Scientist: The target is a RidA family protein from Bacteroidota: MSKQIINTAHAAKPIGPYNHSVRYGNLLFTSGQIALDLNGKLIQDSIEDETHQVFKNLKAILREAGLDFNNVIKVSIFLKHMSDFEVVNSVYGKYFKSDTAPARETVQVAKLPKDVNIEISLIAGLD

The starting minibinder is: SPRIVRAEIVDPDGNREVLMHLDEDDVNVEHWLDGWVIYEGERLVLVFEDGSEEEVENALVVDV

Folding the sequences together gives this model.
């Protein structure tokens, strides 16, 4: 197998030496997304809006690969503050329903890039 | 008035993709949908429990 690099013009450009996603075999791996919009502006009005912006970025990356949220098999959530968990989980539940939701982990970290409050990465399966 | 139950992307062929599952407490949905990217020819719609639909006009339409 060889890796395939996939980038989209419709999510915030990478801010370092990485790509939006990499396909390897039947799996797609996204880079962790933070709440940068298409103009490079951080969306920080609320954790709710910040989390929605992360999902906007992830959706655009998935669509470039011909996938949607239904293809996601693993979600990794990194939080600055675990006290945001309830709000983040409420937003998350708009995109994933419990009977079909992927595997997930949520952890608190000391700091995230640009001092944001949330970062999310996905693994999706091609079908 | 009927409740919103989903936001969906509809392509030119009539195929539908669920974007969000919504409930009666989601009064900010139009704010959340502001600037969502859809492809040229697609529509972003709110689907109500009675089956009616309302097009979201503030989606960001892009070329594929």
């Amino acid at each position: 197998m060889s890796k395939q690099i996939i980038n989209t013009a419709h999510a915030a450009k990478p801010i370092g030496p990485y790509n939006h996603s990499v396909r390897y075999g039947n799996l797609l791996f996204t880079s962790g997304q933070i709440a940068l919009d298409l103009n490079g502006k951080l969306i920080q009005d609320s954790i709710e809006d910040e989390t929605h912006q992360v999902f906007k970025n992830l959706k655009a990356i998935l669509r470039e690969a011909g996938l949607d949220f239904n293809n996601v098999i693993k979600v990794s959530i990194f939080l600055k503050h675990m006290s945001d968990f309830e709000v983040v989980n409420s937003v998350y539940g708009k995109y994933f329903k419990s009977d079909t939701a992927p595997a997930r982990e949520t952890v608190q970290v000391a700091k995230l890039p640009k001092d944001v409050n949330i970062e999310i990465s996905l693994i999706a399966g091609l079908d | 008035s009927p409740r919103i139950v989903r936001a969906e992307i509809v392509d030119p062929d009539g195929n539908r993709e669920v974007l969000m599952h919504l409930d009666e407490d989601d009064v900010n949905v139009e704010h959340w949908l502001d600037g969502w990217v859809i492809y040229e020819g697609e529509r972003l719609v709110l689907v109500f429990e009675d089956g009616s639909e309302e097009e979201v006009e503030n989606a960001l339409v892009v070329d594929v």

Colleague: All structures and binding changes here are computed predictions, not laboratory measurements.

Scientist: Would L19V, W36Q and V62N strengthen the binder's grip? On the target, L19 touches K59, W36 lies against K56, K59 and Y95, and V62 meets H10.

Colleague: No, the predicted grip is far weaker, so the starting design remains the parent, the one we build on. No reliable pose emerges, perhaps because all three replacements remove nonpolar surface.

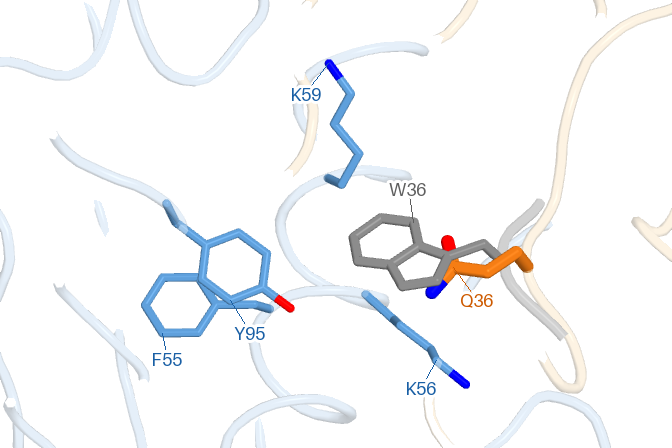
W36Q near target K56, K59 and Y95, with the old side chain gray, the new one orange and target residues blue. Here and below, any dashes link polar atoms that lie close in one sampled model; the discussion ignores those that don't recur across predictions.

Scientist: Do H21Y, V27T and W36E bring about stronger binding? H21 touches target K97 and shares a backbone hydrogen bond with K94, while V27 has no steady partner.

Colleague: Yes, stronger binding is predicted, and this becomes the parent. Y21 keeps that bond and spreads across target K94, Y95, F96 and K97. E36 takes over from binder E17 in a salt bridge with target K59, which also gains a backbone hydrogen bond with binder V37. Both ring contact and charge pairing may help.

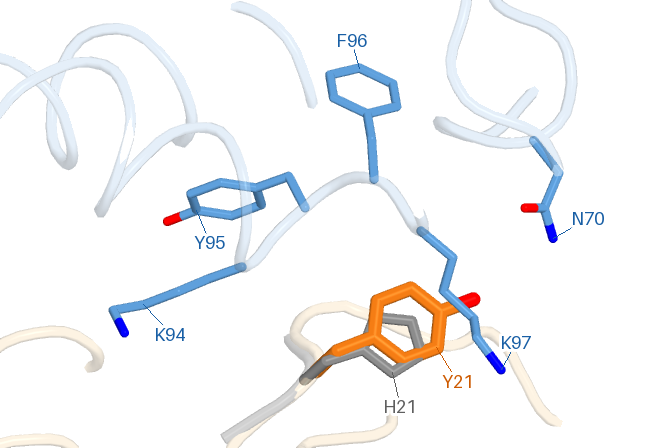
H21Y beside target K94, Y95, F96 and K97.

Scientist: Would you expect L19A, E36K and V37A to loosen the hold? All three positions contact target K59, and V37 also meets its H10.

Colleague: Yes, the modelled hold loosens greatly, and the parent stays. The pose is uncertain, but lysine probably repels K59 while the alanines strip away packing.

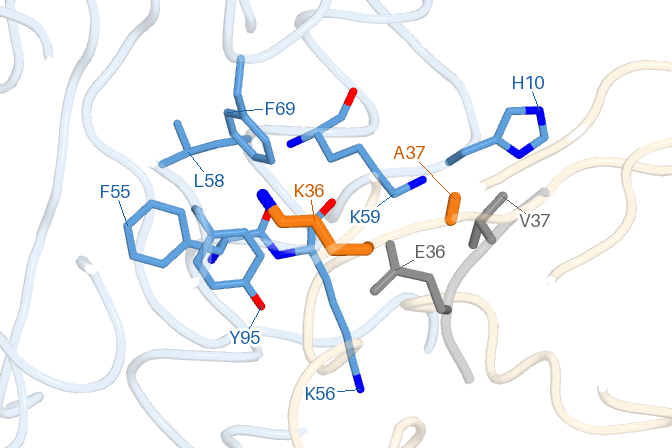
E36K and V37A laid onto the parent's pose, near target H10 and K59.

Scientist: Would I4L, R6A and N28K strengthen the grip? N28 grazes target E48, and the others make no steady contact.

Colleague: Yes, the predicted grip strengthens, and all three carry forward. K28 forms a salt bridge with E48, the likeliest cause, though L4 and A6 could act indirectly.

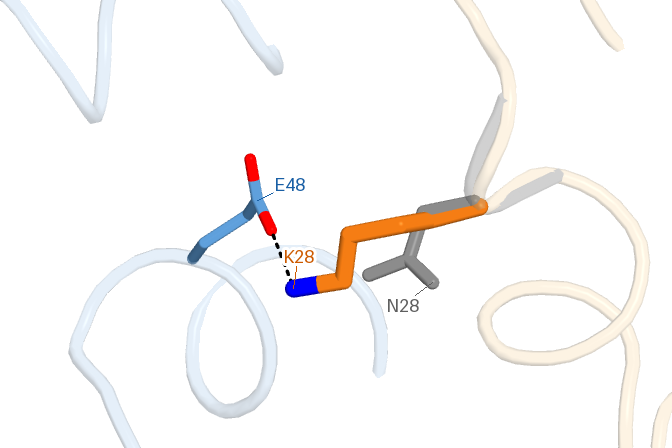
N28K beside target E48.

Scientist: Do E24P, H31E and D63P improve on the parent? E24 has no regular partner, H31 hydrogen-bonds to target D49, and D63 has a backbone hydrogen bond with target H10.

Colleague: No, computed binding weakens. E31 puts a negative charge near D49, suggesting repulsion, and P63 only brushes H10.

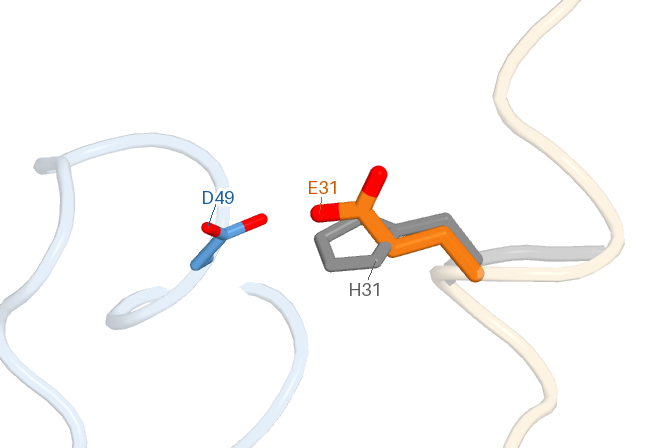
H31E beside target D49.

Scientist: Would you expect M20R, K28R and V62W to loosen the hold? M20 rests against target H52 and Y95, K28 pairs with its E48, and V62 touches its H10.

Colleague: Yes, the predicted hold is much looser, with no dependable pose. Arginine may suit methionine's aromatic surroundings poorly, or tryptophan may crowd H10.

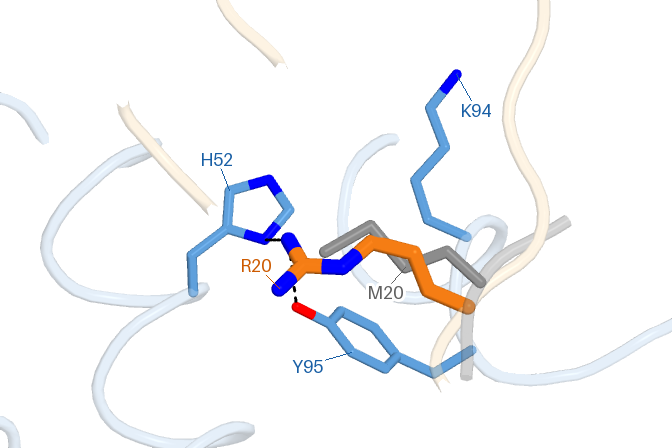
M20R near target H52, K94 and Y95.

Scientist: Would Y21L, H31S and Y39F strengthen the grip? Y21 covers target Y95 through K97, H31 bonds to its D49, and Y39 leans on its R63.

Colleague: No, the modelled grip weakens sharply. L21 loses Y95 and F96, S31 leaves D49, and binder W32 loses its hydrogen bond to target E48. F39 still meets R63, so those losses seem the likelier cause.

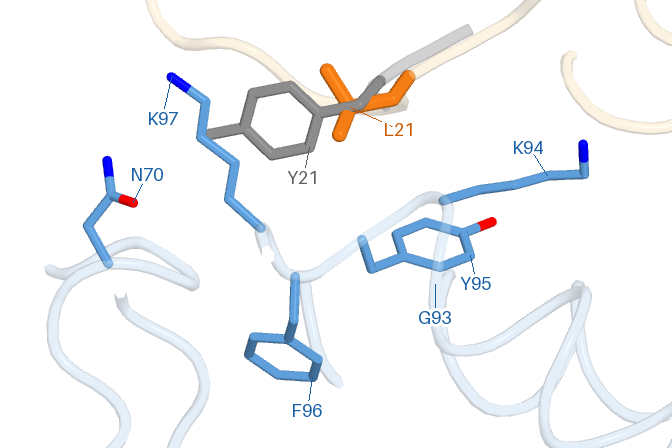
Y21L beside target K94, Y95, F96 and K97.

Scientist: Do E17D, M20F and D26N bring stronger binding? E17 pairs with target R63 near its D68, M20 touches its H52 and Y95, and D26 pairs with its K94.

Colleague: No, predicted binding is far weaker, and the placement is unreliable. Shortening one acid and neutralizing another could cost both salt bridges, and rigid phenylalanine may not fit.

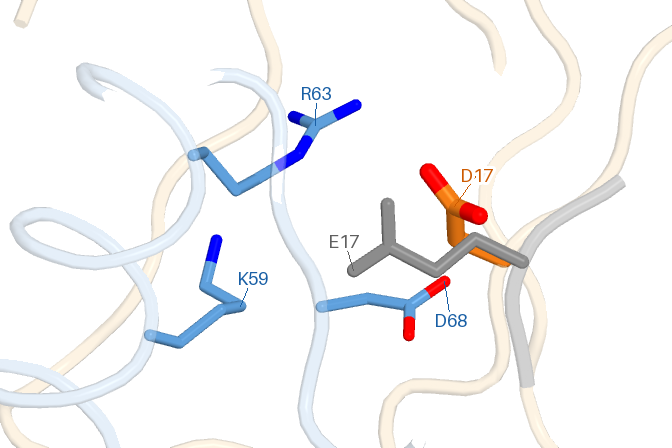
E17D laid onto the parent's pose, near target K59, R63 and D68.

Scientist: Would you expect Y21W, H31E and E36Q to loosen the hold? The old residues meet the target's K94 to K97 stretch, D49 and K59, respectively.

Colleague: Yes, it loosens in the prediction. W21 misses Y95 and F96 despite its larger ring, E31 leaves D49, and neutral Q36 gives up the salt bridge. Each may contribute.

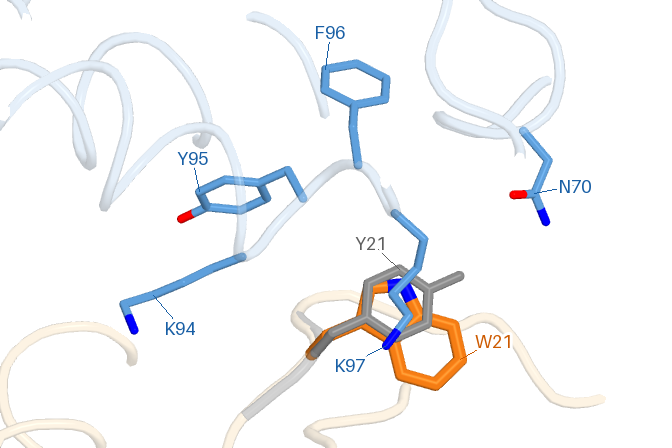
Y21W beside target K94, Y95, F96 and K97.

Scientist: Would I9Q, L19E and D34E strengthen the grip? I9 touches target R63, L19 touches its K59, and D34 has a backbone hydrogen bond with its K56.

Colleague: No, the computed grip is much weaker, without a trustworthy pose. Arginine and lysine have long nonpolar stems, which isoleucine and leucine may cover better than polar replacements can.

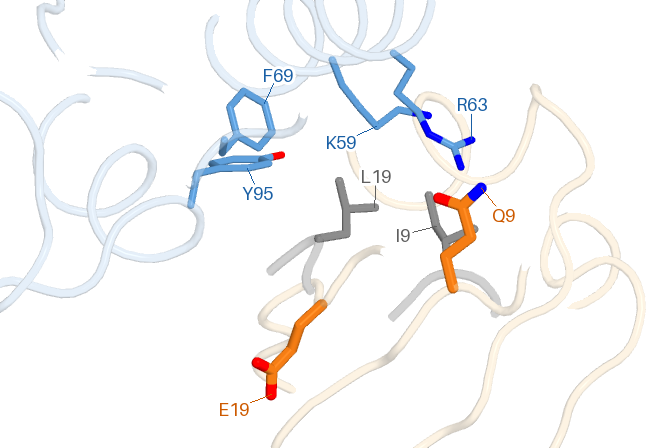
L19E and I9Q laid onto the parent's pose, near target K59 and R63.

Scientist: Do Y21V, I38T and Y39A give stronger binding? Y21 lies along target K94 to K97, while I38 skims its R63 and Y39 rests against it.

Colleague: No, predicted binding falls steeply. V21 keeps only the backbone bond, A39 hardly reaches R63, and binder I9, M20 and H31 lose packing too. Removing both rings probably leaves too little touching surface.

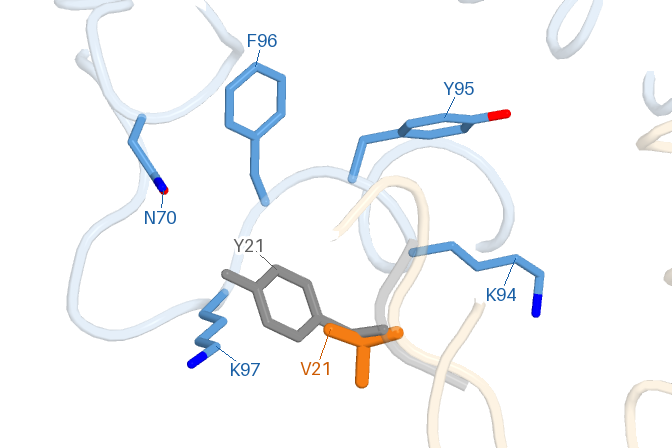
Y21V beside target K94, Y95, F96 and K97.

Scientist: Would you expect Y21H, K28H and H31E to loosen the hold? Their present partners on the target are K94 to K97, E48 and D49, respectively.

Colleague: Yes, the modelled hold loosens. H21 retains just K97 and the backbone bond, and neither H28 nor E31 makes steady contact. This round appears to undo earlier gains.

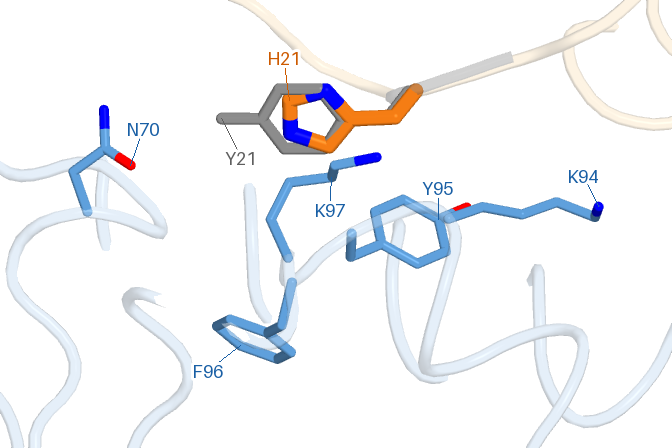
Y21H beside target K94, Y95, F96 and K97.

Scientist: Would Y21D, H31E and E36F strengthen the grip? These positions currently engage target K94 to K97, D49 and K59.

Colleague: No, a far weaker grip is predicted. D21 keeps only the backbone bond, E31 leaves D49, and F36 lies against target K56 and K59 without a salt bridge. New bridges from binder E17 and K28 to target K59 and D49 apparently cannot compensate.

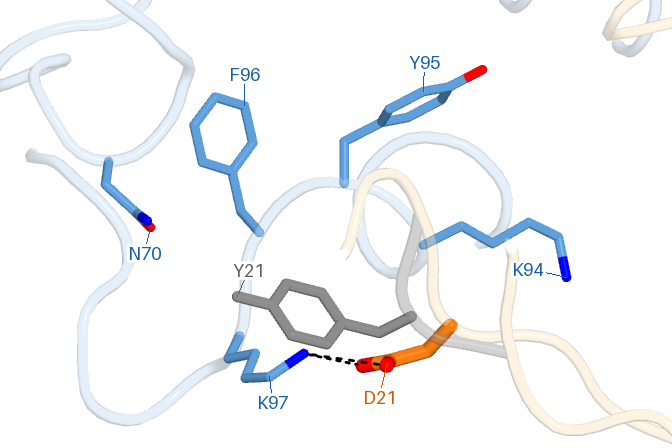
Y21D beside target K94, Y95, F96 and K97.

Scientist: Starting from those same contacts, do Y21H, H31E and E36T bring stronger binding?

Colleague: No, computed binding weakens greatly. H21 loses target Y95 and F96, E31 sits near the like-charged D49, and T36 merely grazes target K56. Lost packing and poorer charge matching probably add up.

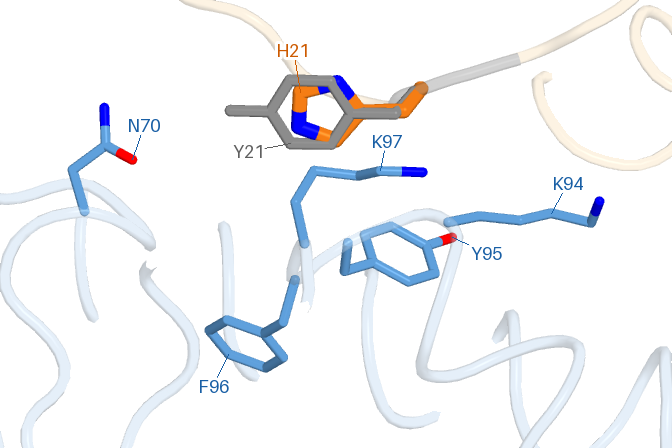
Y21H near target N70 and K94 through K97.

Scientist: Would you expect N15R, E30L and D63P to loosen the hold? Only D63 has a steady contact, its backbone hydrogen bond with target H10.

Colleague: No, the predicted hold tightens, giving a new parent. P63 keeps that bond, and R15 and L30 find no steady partner, so the contacts don't explain the gain. It does suggest that D63P alone was not behind the earlier loss.

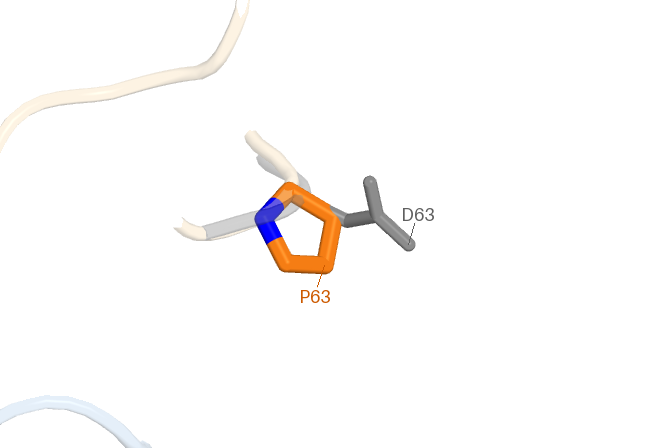
D63P, with no target residue close enough to draw.

Scientist: Would E17Q, L19A and D26S strengthen the grip? E17 and D26 form salt bridges with target R63 and K94, and L19 rests on its K59.

Colleague: No, the modelled grip is much weaker. Q17 hydrogen-bonds to R63 without a charge pair, S26 leaves K94, and A19 trades its packing for a backbone hydrogen bond with K59. Losing two bridges along with that packing plausibly explains it.

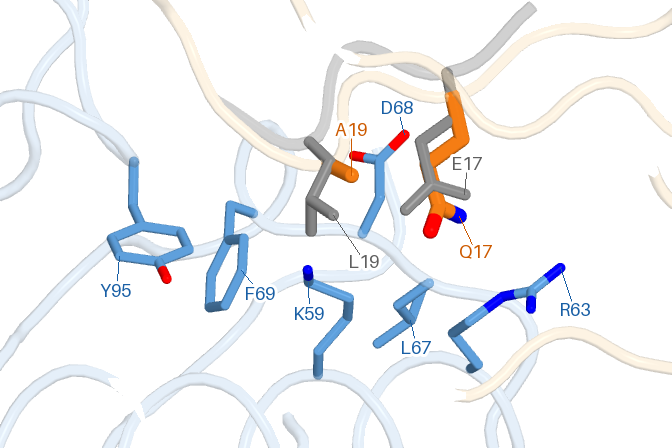
E17Q and L19A near target K59, R63 and D68.

Scientist: Do V37Y, V62Y and P63Q bring stronger binding than the parent's? All three positions contact target H10, and V37 also has a backbone bond with its K59.

Colleague: No, predicted binding is far weaker, and no convincing pose appears. Two tyrosines may be too bulky around H10.

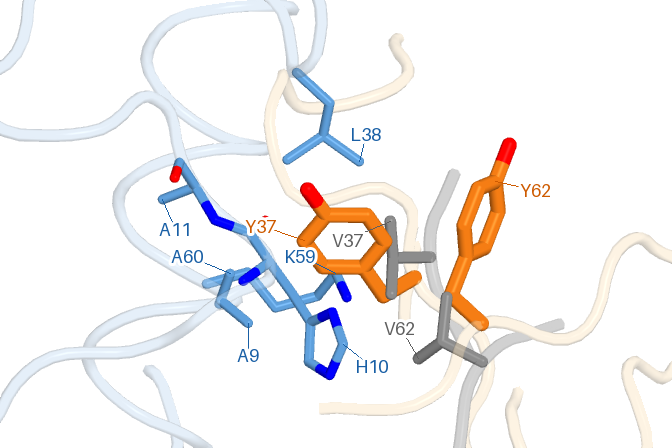
V37Y and V62Y laid onto the parent's pose, near target H10 and K59.

Scientist: Which design comes out best?

Colleague: The one carrying I4L, R6A, N15R, H21Y, V27T, N28K, E30L, W36E and D63P, predicted to bind far better than the start: SPRLVAAEIVDPDGRREVLMYLDEDDTKVLHWLDGEVIYEGERLVLVFEDGSEEEVENALVVPV

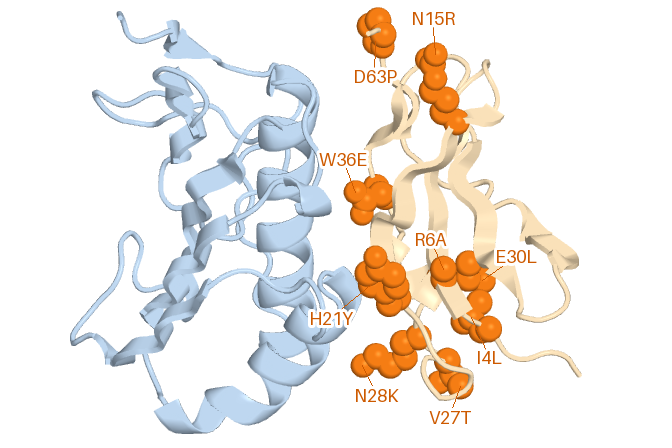
The final complex, with the target pale blue, the binder pale orange and changed side chains as orange spheres.

Scientist: What does this target want from a binder?

Colleague: Replacements come in groups, so individual roles are inferred. The predictions favor tyrosine at binder position 21, the only residue tried there that reaches target Y95 and F96. They favor complementary charges: acids at 17, 26 and 36 facing target R63, K94 and K59, and lysine at 28 facing its E48. Histidine at 31 suits target D49.

They also favor keeping the binder's packing: L19 against target K59, M20 against H52 and Y95, I9 and Y39 against R63, and valines at 37 and 62 against H10. Binder W32 touches target E48, H52, K56 and K94, though no round tests it. The changes they disfavor are an acid at 31, lysine at 36, a smaller or charged residue at 19, and bulky rings beside target H10.